Mutating an antibody against a cyanobacterial DUF4926 protein

A tyrosine near the start of the target chain is the landmark of this site, touched by both chains of the starting antibody Fv. The target is a DUF4926 domain-containing protein from Cyanophyceae, possibly just one domain of it. Every structure and binding outcome here is a computed prediction, with no measurement behind it.

Target sequence: MKANVYDLVKTSTQVQSDFKPEITIPTGTIGTVIEYYEQPEGYAVDLAIPNEQLVGGYEYHNVILLPQQFVVIKKFETSEKIAG

Starting Fv: VH: EVQLVESGGGLVQPGGSLRLSCAASGFDIDDYSMHWVRQAPGKGLEWVASIMLLLGVTYYADSVKGRFTISADTSKNTAYLQMNSLRAEDTAVYYCARTGAPSPRLPFFAYWGQGTLVTVSS VL: DIQMTQSPSSLSASVGDRVTITCRASQSISNYLAWYQQKPGKAPKLLIYSASILMSGVPSRFSGSRSGTDFTLTISSLQPEDFATYYCQQTLFSSDQPLTFGQGTKVEIK

In silico complex, binder last:
């Protein structure tokens, strides 16, 4: 398992948006792992796409990524929780 | 150890201004989204504003848009809330909070400061 | 905006009772919901995220569940230290979906 839910990732290839198929999402796009799948190993990732027409400057595109299409840039560290 | 310490609360007249600070330690504020949540006396929790330094964006609740500005100074590892044109209904304890995950998308608040009281009264 | 309707507004229960608190979202939020405990004069404490995932150090008597847009916090056997106000929060954040909390449920020990 390459990534956990809530991990911060970025794309390592160009990918197509499932929401707007005419849009190519560039390499280096920041995303959040939303869900993990098995068989085949895959990840639902909310990719942050710049959009100056929206309040807040970004919109999210949910895309299914294979392990080779992204790198993990920061892990959600569940073992370091303070709520004890 | 993650810690958040708010400061800058106090008594201010309607129409006045106040600047709140949230000093963070145990993590870099560059890596997480930072949020302000307030609670009026005897009332529930209300989200106020967020800053996501990784994405360079800020967000505001409708009740504060145009009056409040969230910002950060990464060299001091500190977030700020500049509050202008204050109203009586802004009277509250103001908490700063950090998400449990680095994700700006799904903010659940794992870490909170102690809160700082802002009283807006004539 | 997504409204979170929390019920009941308050309840009284005895030590050892099973306590159930409900939040309903005005539209689908998947499992993107958190539960907080707040004691008087203190900041909120995160108990549960993703509807059902218990934070480390939170007693196992706390649990969360989801049925559609209805979310439930359960305390299986109420303890004296559980006297507090509980809040739900939807955690799905976007430019047109601000973060929102339920109005709270005050739990009083009989």
């Amino acid at each position: 398992m390459k990534a956990n839910v809530y991990d911060l990732v970025k794309t390592s290839t160009q990918v197509q948006s499932d929401f707007k198929p005419e849009i190519t999402i560039p390499t280096g796009t920041i995303g959040t792992v939303i869900e993990y799948y098995e068989q085949p190993e895959g990840y639902a990732v909310d990719l942050a796409i710049p959009n100056e027409q929206l309040v807040g400057g970004y919109e999210y595109h949910n895309v299914i990524l294979l392990p080779q299409q992204f790198v993990v840039i920061k892990k959600f560290e569940t073992s370091e929780k303070i709520a004890g | 150890e993650v810690q958040l310490v708010e400061s800058g609360g106090g008594l201010v007249q309607p129409g006045g201004s106040l600047r709140l600070s949230c000093a963070a330690s145990g993590f870099d504020i560059d890596d997480y989204s930072m949020h302000w949540v307030r609670q009026a006396p005897g009332k529930g929790l209300e989200w106020v504003a967020s800053i996501m330094l990784l994405l360079g964006v800020t967000y505001y609740a409708d009740s504060v848009k145009g009056r409040f500005t969230i910002s950060a100074d990464t060299s001091k590892n500190t977030a700020y809330l500049q509050m202008n044109s204050l109203r009586a209904e802004d009277t509250a304890v103001y908490y700063c909070a950090r998400t449990g995950a680095p994700s700006p998308r799904l903010p659940f608040f794992a870490y909170w400061g102690q809160g700082t009281l802002v009283t807006v009264s004539s | 905006d997504i409204q979170m309707t929390q019920s009941p507004s308050s309840l009284s229960a005895s030590v050892g009772d099973r306590v159930t608190i409900t939040c309903r979202a005005s539209q689908s939020i998947s499992n993107y919901l958190a539960w907080y405990q707040q004691k008087p004069g203190k900041a909120p404490k995160l108990l549960i995220y993703s509807a059902s995932i218990l934070m480390s150090g939170v007693p196992s008597r706390f649990s969360g569940s989801r049925s559609g847009t209805d979310f439930t916090l359960t305390i299986s056997s109420l303890q004296p230290e559980d006297f507090a106000t509980y809040y739900c929060q939807q955690t799905l954040f976007s430019s047109d979906q601000p973060l929102t909390f339920g109005q709270g449920t005050k739990v009083e020990i009989k």

Numbering runs sequentially along each chain. Antibody residues are marked heavy-chain or light-chain, and unmarked residues belong to the target. Each candidate is compared with the parent sequence, the best design so far.

Initially, the landmark Tyr6 meets heavy-chain Ala101, Leu106 and Phe108 and light-chain Tyr49 and Ser50. Heavy-chain Pro102 lies against Leu8, Lys74, Lys75 and Phe76. Salt bridges join heavy-chain Asp31 to Lys74 and heavy-chain Arg105 to Asp46.

Do heavy-chain P107A and light-chain M55Q/L92W leave the Fv binding better or worse than the parent sequence? Better, by prediction, and all three are carried forward. None of the old residues touches the target consistently, and only light-chain Trp92, in CDR-L3, begins to, reaching Ile34 and Asp46. Its broad ring plausibly covers surface that leucine cannot reach, but the pose also shifts, so the credit is uncertain.

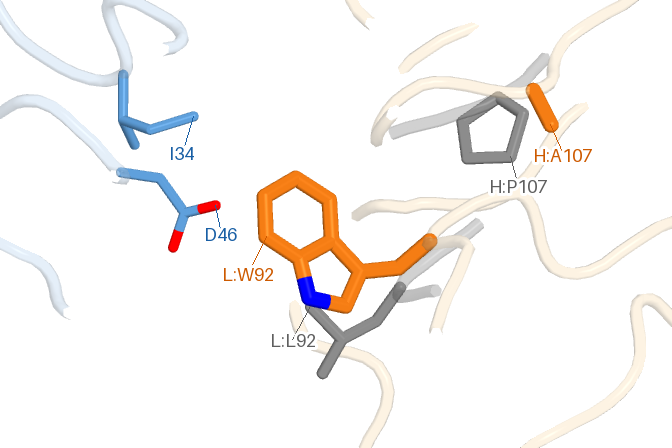
Light-chain L92W and heavy-chain P107A with Ile34 and Asp46, showing old side chains in gray, new ones in orange and target residues in blue. Here and below, any dashes link polar atoms that lie close in one sampled model; the discussion ignores those that don't recur across predictions.

Gain, loss or no change from heavy-chain M52F and light-chain Y32F? A predicted gain, and both join the parent sequence. In CDR-H2, heavy-chain Phe52 reaches Leu8, where methionine had no lasting contact. In CDR-L1, light-chain Phe32 settles against Ile34, which tyrosine only grazed. Nonpolar rings suit these aliphatic partners, and either mutation could be responsible.

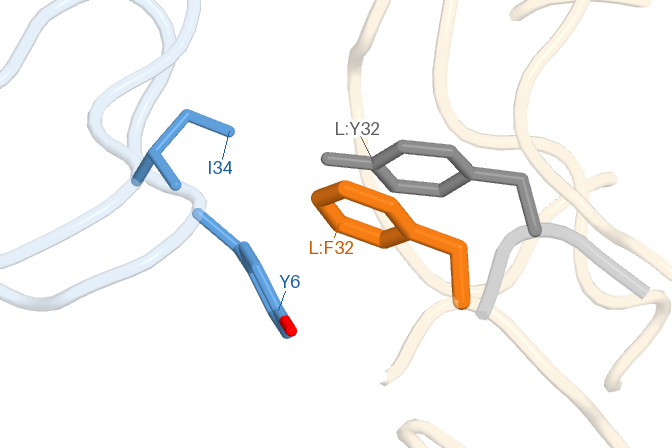
Light-chain Y32F with Tyr6 and Ile34.

Do heavy-chain P102H/Y111W and light-chain Y49K improve binding? No, predicted binding is much worse. Heavy-chain His102 keeps Leu8 and Lys74 but loses Phe76, while the framework residue, now light-chain Lys49, keeps Phe76 but loses Tyr6. Heavy-chain Trp111 makes fuller contact with Glu80. Putting polar side chains against the target's aromatic pair probably costs more than that returns.

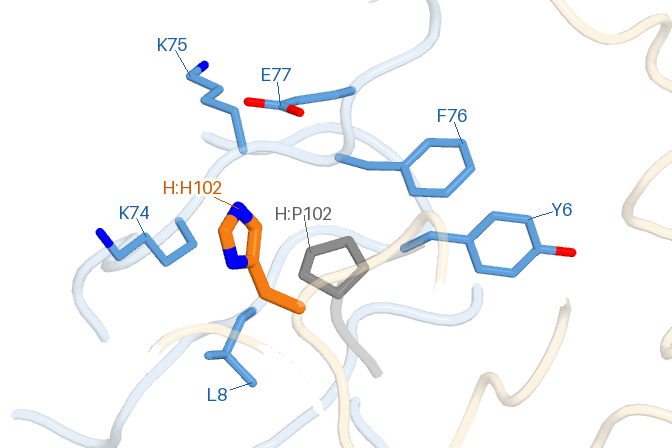
Heavy-chain P102H with Tyr6, Leu8, Lys74 and Phe76.

Is binding better or worse with heavy-chain T99S/L106T? Far worse, as modelled. Heavy-chain position 99 stays off the target, and heavy-chain Thr106 still touches Tyr6 as leucine did. The smaller, more polar threonine may cover that ring poorly. Heavy-chain Phe52 also loses Leu8, though the contacts do not clearly explain so large a drop.

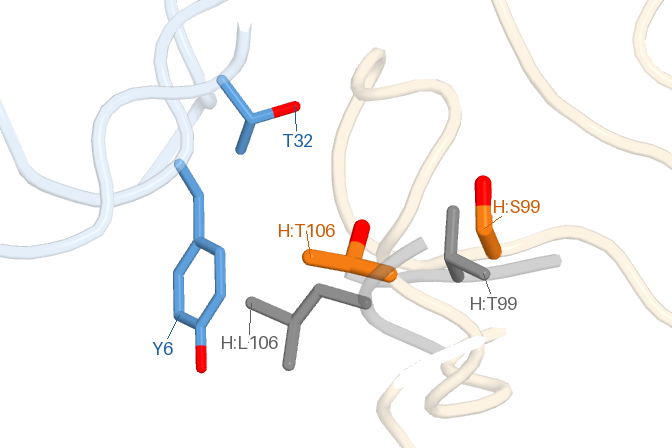
Heavy-chain L106T and T99S with Tyr6 and Thr32.

Gain, loss or no change from heavy-chain Y32Q/P104M? A large predicted loss. Heavy-chain Tyr32, in CDR-H1, rested against Lys74, which glutamine hardly reaches. Heavy-chain Met104 finds Ile30, Gly31 and Ala48, where proline only brushed Leu8 and Thr32, but heavy-chain Leu55 loses Ile30. The methionine may displace a neighbour, and removing proline may loosen CDR-H3.

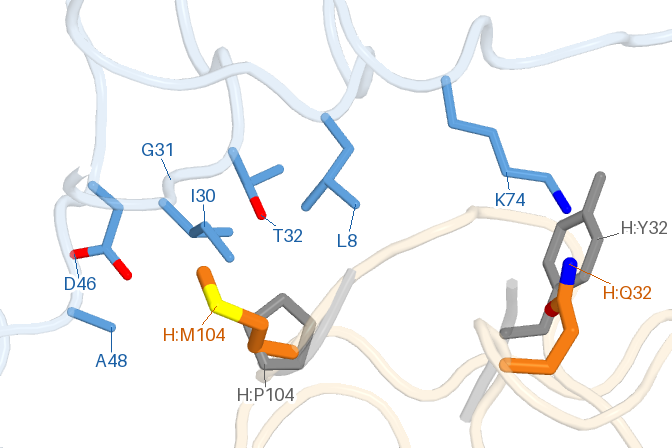
Heavy-chain P104M and Y32Q with Leu8, Ile30, Gly31, Thr32, Ala48 and Lys74.

Do heavy-chain F52M/P102K and light-chain W92L improve binding? No, they are predicted to weaken it greatly, and the complex cannot be modelled reliably. Two mutations undo earlier ones, removing the rings that met Leu8, Ile34 and Asp46. The third puts a positive charge where proline lay beside Lys74, a likely mismatch.

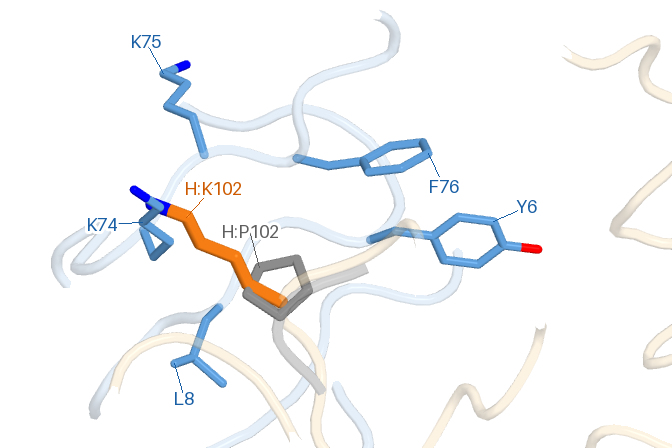
Heavy-chain P102K overlaid on the parent pose, with Tyr6, Leu8, Lys74 and Phe76.

Do heavy-chain L55Y/S103Y and light-chain F32L leave binding better or worse? Much worse in the prediction, with no trustworthy pose. In the parent sequence, heavy-chain Leu55 touches Ile30 and Tyr58, heavy-chain Ser103 hydrogen-bonds to Thr32, and light-chain Phe32 meets Ile34. Tyrosine may be too bulky for the serine's place, although any of the three could matter.

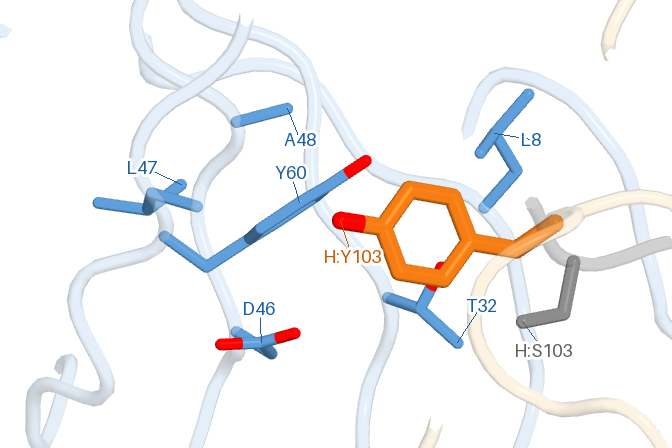
Heavy-chain S103Y with Leu8, Thr32, Asp46 and Tyr60.

Gain, loss or no change from heavy-chain G26N/L54V? A predicted loss. Heavy-chain position 26 remains away from the target, and heavy-chain Val54 touches Ile30 as leucine did. Elsewhere, heavy-chain Phe52 loses Leu8 and light-chain Phe32 loses Ile34, while new backbone hydrogen bonds appear. The shorter valine may reseat CDR-H2, but the contacts leave the cause open.

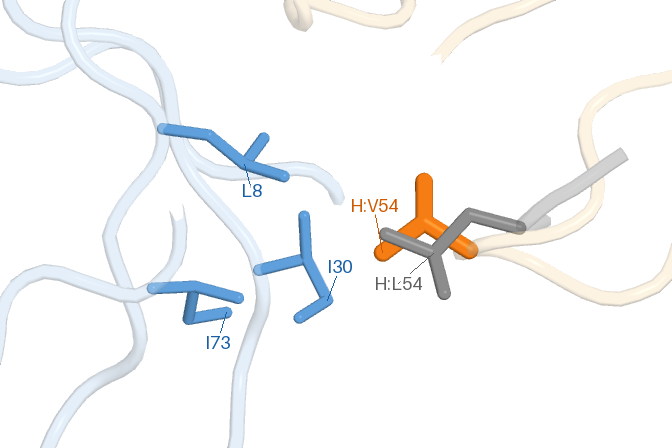
Heavy-chain L54V with Leu8, Ile30 and Ile73.

Do heavy-chain P102L and light-chain W92M improve binding? No, computed binding falls sharply and the pose becomes uncertain. The proline against Leu8, Lys74 and Phe76 goes, as does the tryptophan against Ile34 and Asp46. Both replacements are hydrophobic, which suggests that shape or rigidity matters in at least one of these places.

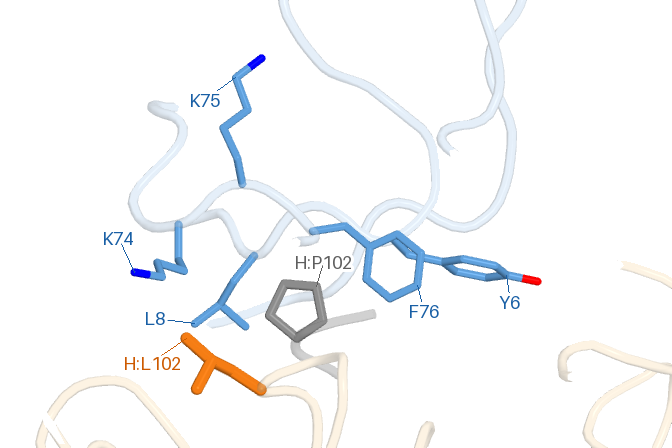
Heavy-chain P102L with Tyr6, Leu8, Lys74 and Phe76.

Is binding better or worse with light-chain W92M/F93W? It is predicted to be far worse. Light-chain Met92 gives up Ile34 and Asp46, and the pose shifts. Light-chain Trp93 merely skims Tyr60, where phenylalanine had no regular partner. A tryptophan one position along seems unable to stand in for the lost ring.

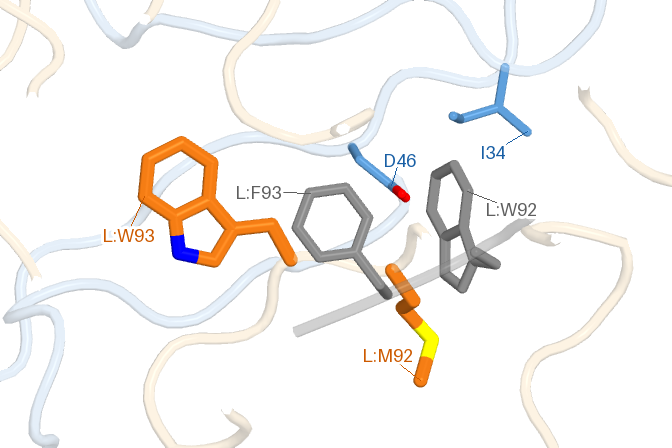
Light-chain W92M and F93W with Ile34 and Asp46.

Gain, loss or no change from heavy-chain D31L/P102F/L106N? A large modelled loss, without a dependable pose. Leucine cannot form the aspartate's salt bridge to Lys74, phenylalanine is much bulkier than the proline beside Leu8 and Phe76, and asparagine offers Tyr6 a polar group in place of leucine. Their separate effects are unknown.

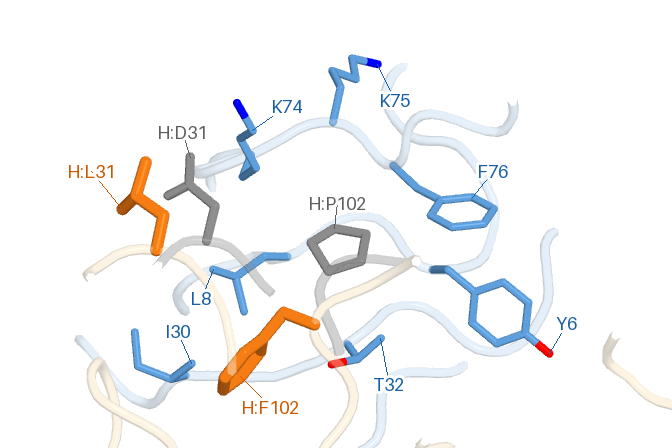
Heavy-chain P102F and D31L with Tyr6, Leu8, Lys74 and Phe76.

Does heavy-chain R98Y/L106F improve binding? No, the prediction is much worse. Heavy-chain Tyr98 touches Ile82 but forfeits the arginine's salt bridge to Glu80. Heavy-chain Phe106 extends from Tyr6 to Thr32 and Ile34, while CDR-H2 loses contacts with Leu8, Ile30 and Tyr58. The missing charge, or a ring that wedges the partners apart, could explain the drop.

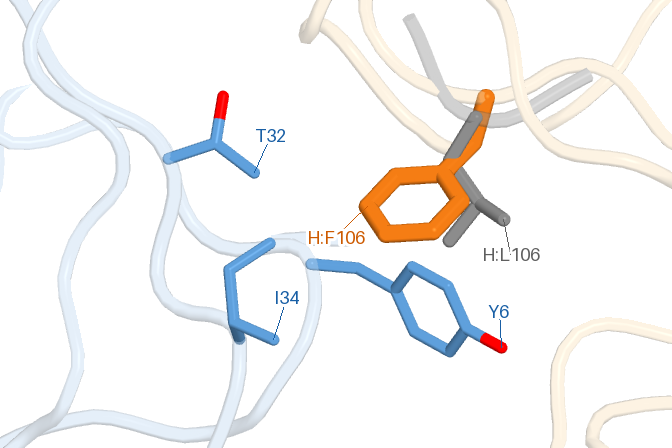
Heavy-chain L106F with Tyr6, Thr32 and Ile34.

Do heavy-chain Y111N and light-chain F32L/Y49L leave binding better or worse? Far worse by computation, and no convincing pose emerges. Three aromatic rings disappear together: heavy-chain Tyr111 grazed Glu80, light-chain Phe32 met Ile34, and light-chain Tyr49 lay against Tyr6 and Phe76. Smaller side chains probably leave these surfaces poorly covered.

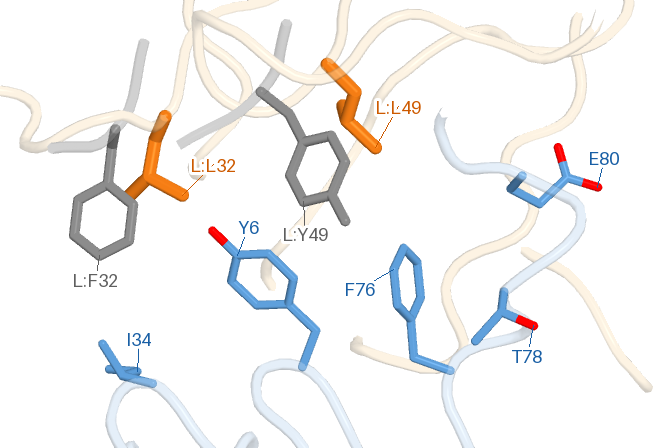
Light-chain Y49L and F32L with Tyr6, Ile34 and Phe76.

Gain, loss or no change from heavy-chain V57S/L106I and light-chain F93L? A predicted gain, and all three enter the parent sequence. Heavy-chain Ser57 trades the valine's contact with Tyr58 for a hydrogen bond to the Gly56 backbone. Heavy-chain Ile106 keeps Tyr6 and adds Ile34, though light-chain Phe32 loosens from that residue. Light-chain position 93 stays off the target. A small hydroxyl suits exposed loop backbone, and isoleucine may fill its space without phenylalanine's bulk, but neither is tested alone.

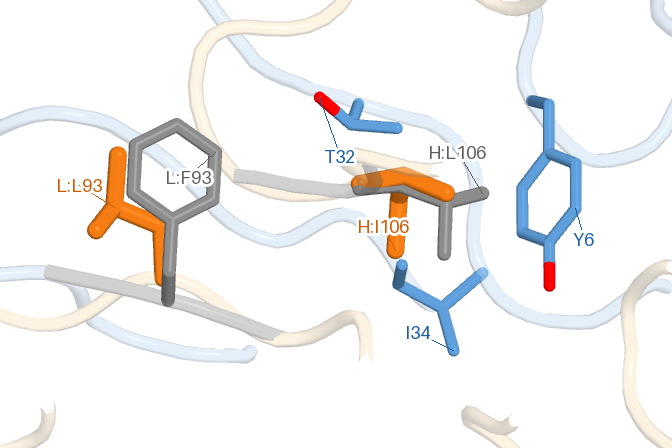
Heavy-chain L106I and light-chain F93L with Tyr6, Thr32 and Ile34.

Do heavy-chain P102K/R105F and light-chain S95L improve binding? No, predicted binding is far weaker and the pose is unreliable. Lysine again replaces the proline next to Lys74, and phenylalanine removes the arginine that paired with Asp46 and leaned on Tyr60. Light-chain Ser95 had touched Val55. The two changes in charge look the likelier causes.

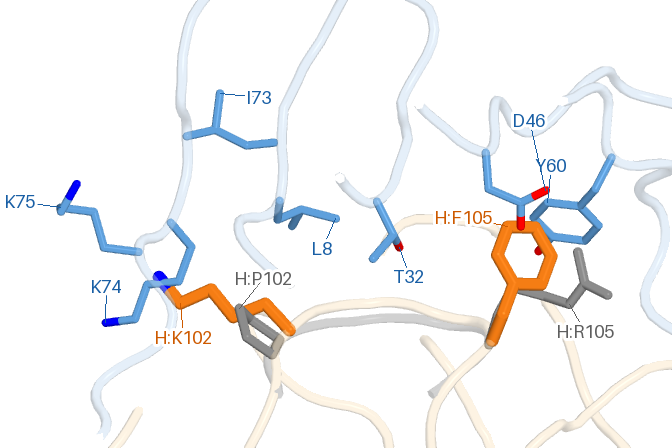
Heavy-chain R105F and P102K overlaid on the parent pose, with Leu8, Asp46, Tyr60 and Lys74.

Is binding better or worse with heavy-chain S57V/P102F and light-chain F32Y? Much worse, as predicted by the modelling. Heavy-chain Val57 returns to Tyr58 and loses the bond to Gly56, while light-chain Tyr32 only brushes Tyr6 and Ile34, as phenylalanine did. Heavy-chain Phe102 keeps the proline's partners and adds Lys75, with backbone hydrogen bonds to Tyr6 and Thr32. However, CDR-H2 loses several contacts, so the larger ring may be accommodated at its neighbours' expense.

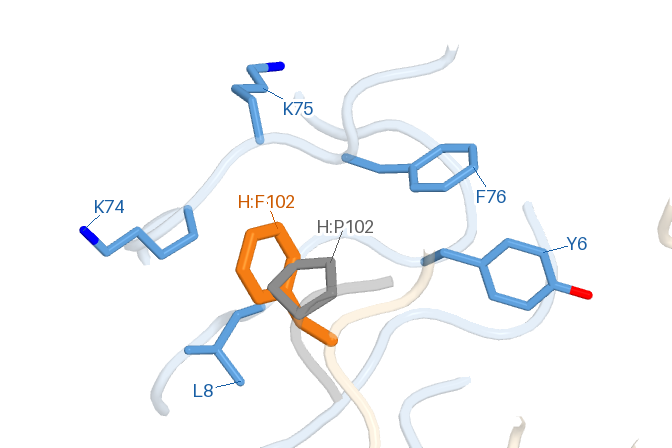
Heavy-chain P102F with Tyr6, Leu8, Lys74, Lys75 and Phe76.

Gain, loss or no change from heavy-chain L54V/S103H and light-chain W92K? A large computed loss. Heavy-chain Val54 slips back from Ile30, and heavy-chain His103 touches Thr32 and Ile34 but lacks the serine's hydrogen bond. Light-chain Lys92 holds neither Ile34 nor Asp46, despite a charge that could complement the aspartate. This again suggests a preference for the tryptophan's broad surface.

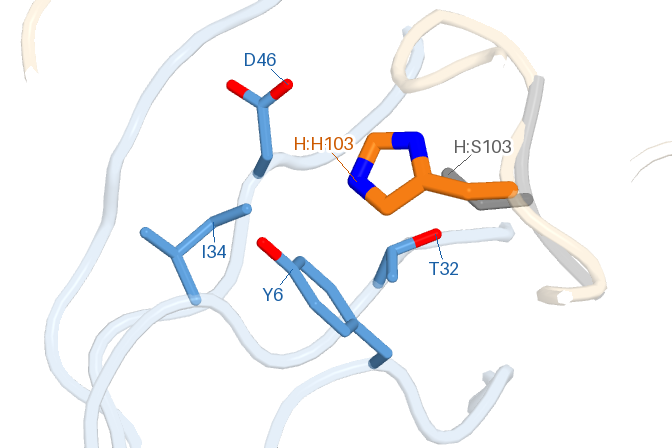
Heavy-chain S103H with Tyr6, Thr32, Ile34 and Asp46.

Do heavy-chain Y111L and light-chain S95L improve binding? No, they are predicted to be roughly neutral, and the parent sequence stays. Heavy-chain Leu111 keeps Ile82 but loses the tyrosine's hydrogen bond to Glu80, and light-chain Leu95 touches Val55 as serine did. Heavy-chain Ser57 lets go of Gly56, while the heavy-chain N-terminus gains contacts from Glu80 to Ile82. These edge positions seem tolerant, or the effects cancel.

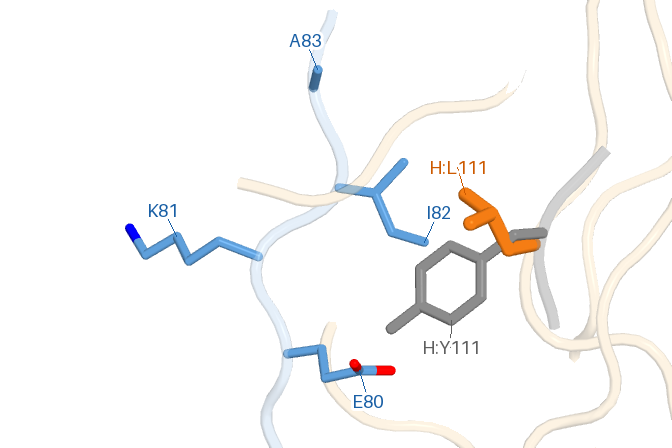
Heavy-chain Y111L with Glu80, Lys81, Ile82 and Ala83.

The best design carries heavy-chain M52F/V57S/L106I/P107A and light-chain Y32F/M55Q/L92W/F93L. It has a confidently modelled interface and is predicted to bind far better than the starting Fv.

Final Fv: VH: EVQLVESGGGLVQPGGSLRLSCAASGFDIDDYSMHWVRQAPGKGLEWVASIFLLLGSTYYADSVKGRFTISADTSKNTAYLQMNSLRAEDTAVYYCARTGAPSPRIAFFAYWGQGTLVTVSS VL: DIQMTQSPSSLSASVGDRVTITCRASQSISNFLAWYQQKPGKAPKLLIYSASILQSGVPSRFSGSRSGTDFTLTISSLQPEDFATYYCQQTWLSSDQPLTFGQGTKVEIK

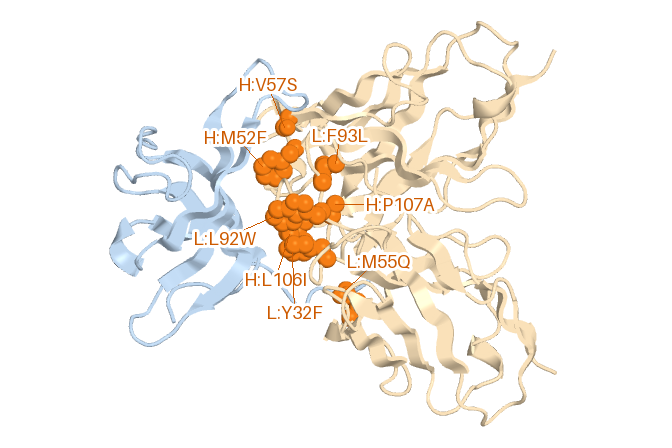
The final complex, with the target in pale blue, the Fv in pale orange and side chains that differ from the start as orange spheres.

Since every candidate combines mutations, the preferences at single positions are inferences. The predictions favor close, largely nonpolar cover over the target's strands and neighbouring Phe76. Heavy-chain Ala101 and Phe108 and light-chain Tyr49 cover Tyr6 and Phe76, with the medium-sized, aliphatic heavy-chain Ile106 spanning Tyr6 and Ile34. Leu8 takes heavy-chain Phe52 and the compact heavy-chain Pro102, while Ile30 takes heavy-chain Leu54 and Leu55. Ile34 and Asp46 suit the large ring of light-chain Trp92.

Around this core, the predictions favor matched polar partners: heavy-chain Asp31 and Tyr32 at Lys74, heavy-chain Arg105 at Asp46, heavy-chain Arg98 at Glu80, and the small hydroxyls of heavy-chain Ser103 and Ser57 at Thr32 and the Gly56 backbone. Heavy-chain position 111 and light-chain position 95 appear to accept leucine.

The predictions argue against replacing heavy-chain Pro102 or light-chain Trp92, enlarging heavy-chain Ser103, putting polar or aromatic residues at heavy-chain position 106, and giving up salt bridges. They also disfavor extra bulk that gains local contacts while CDR-H2 loses its hold.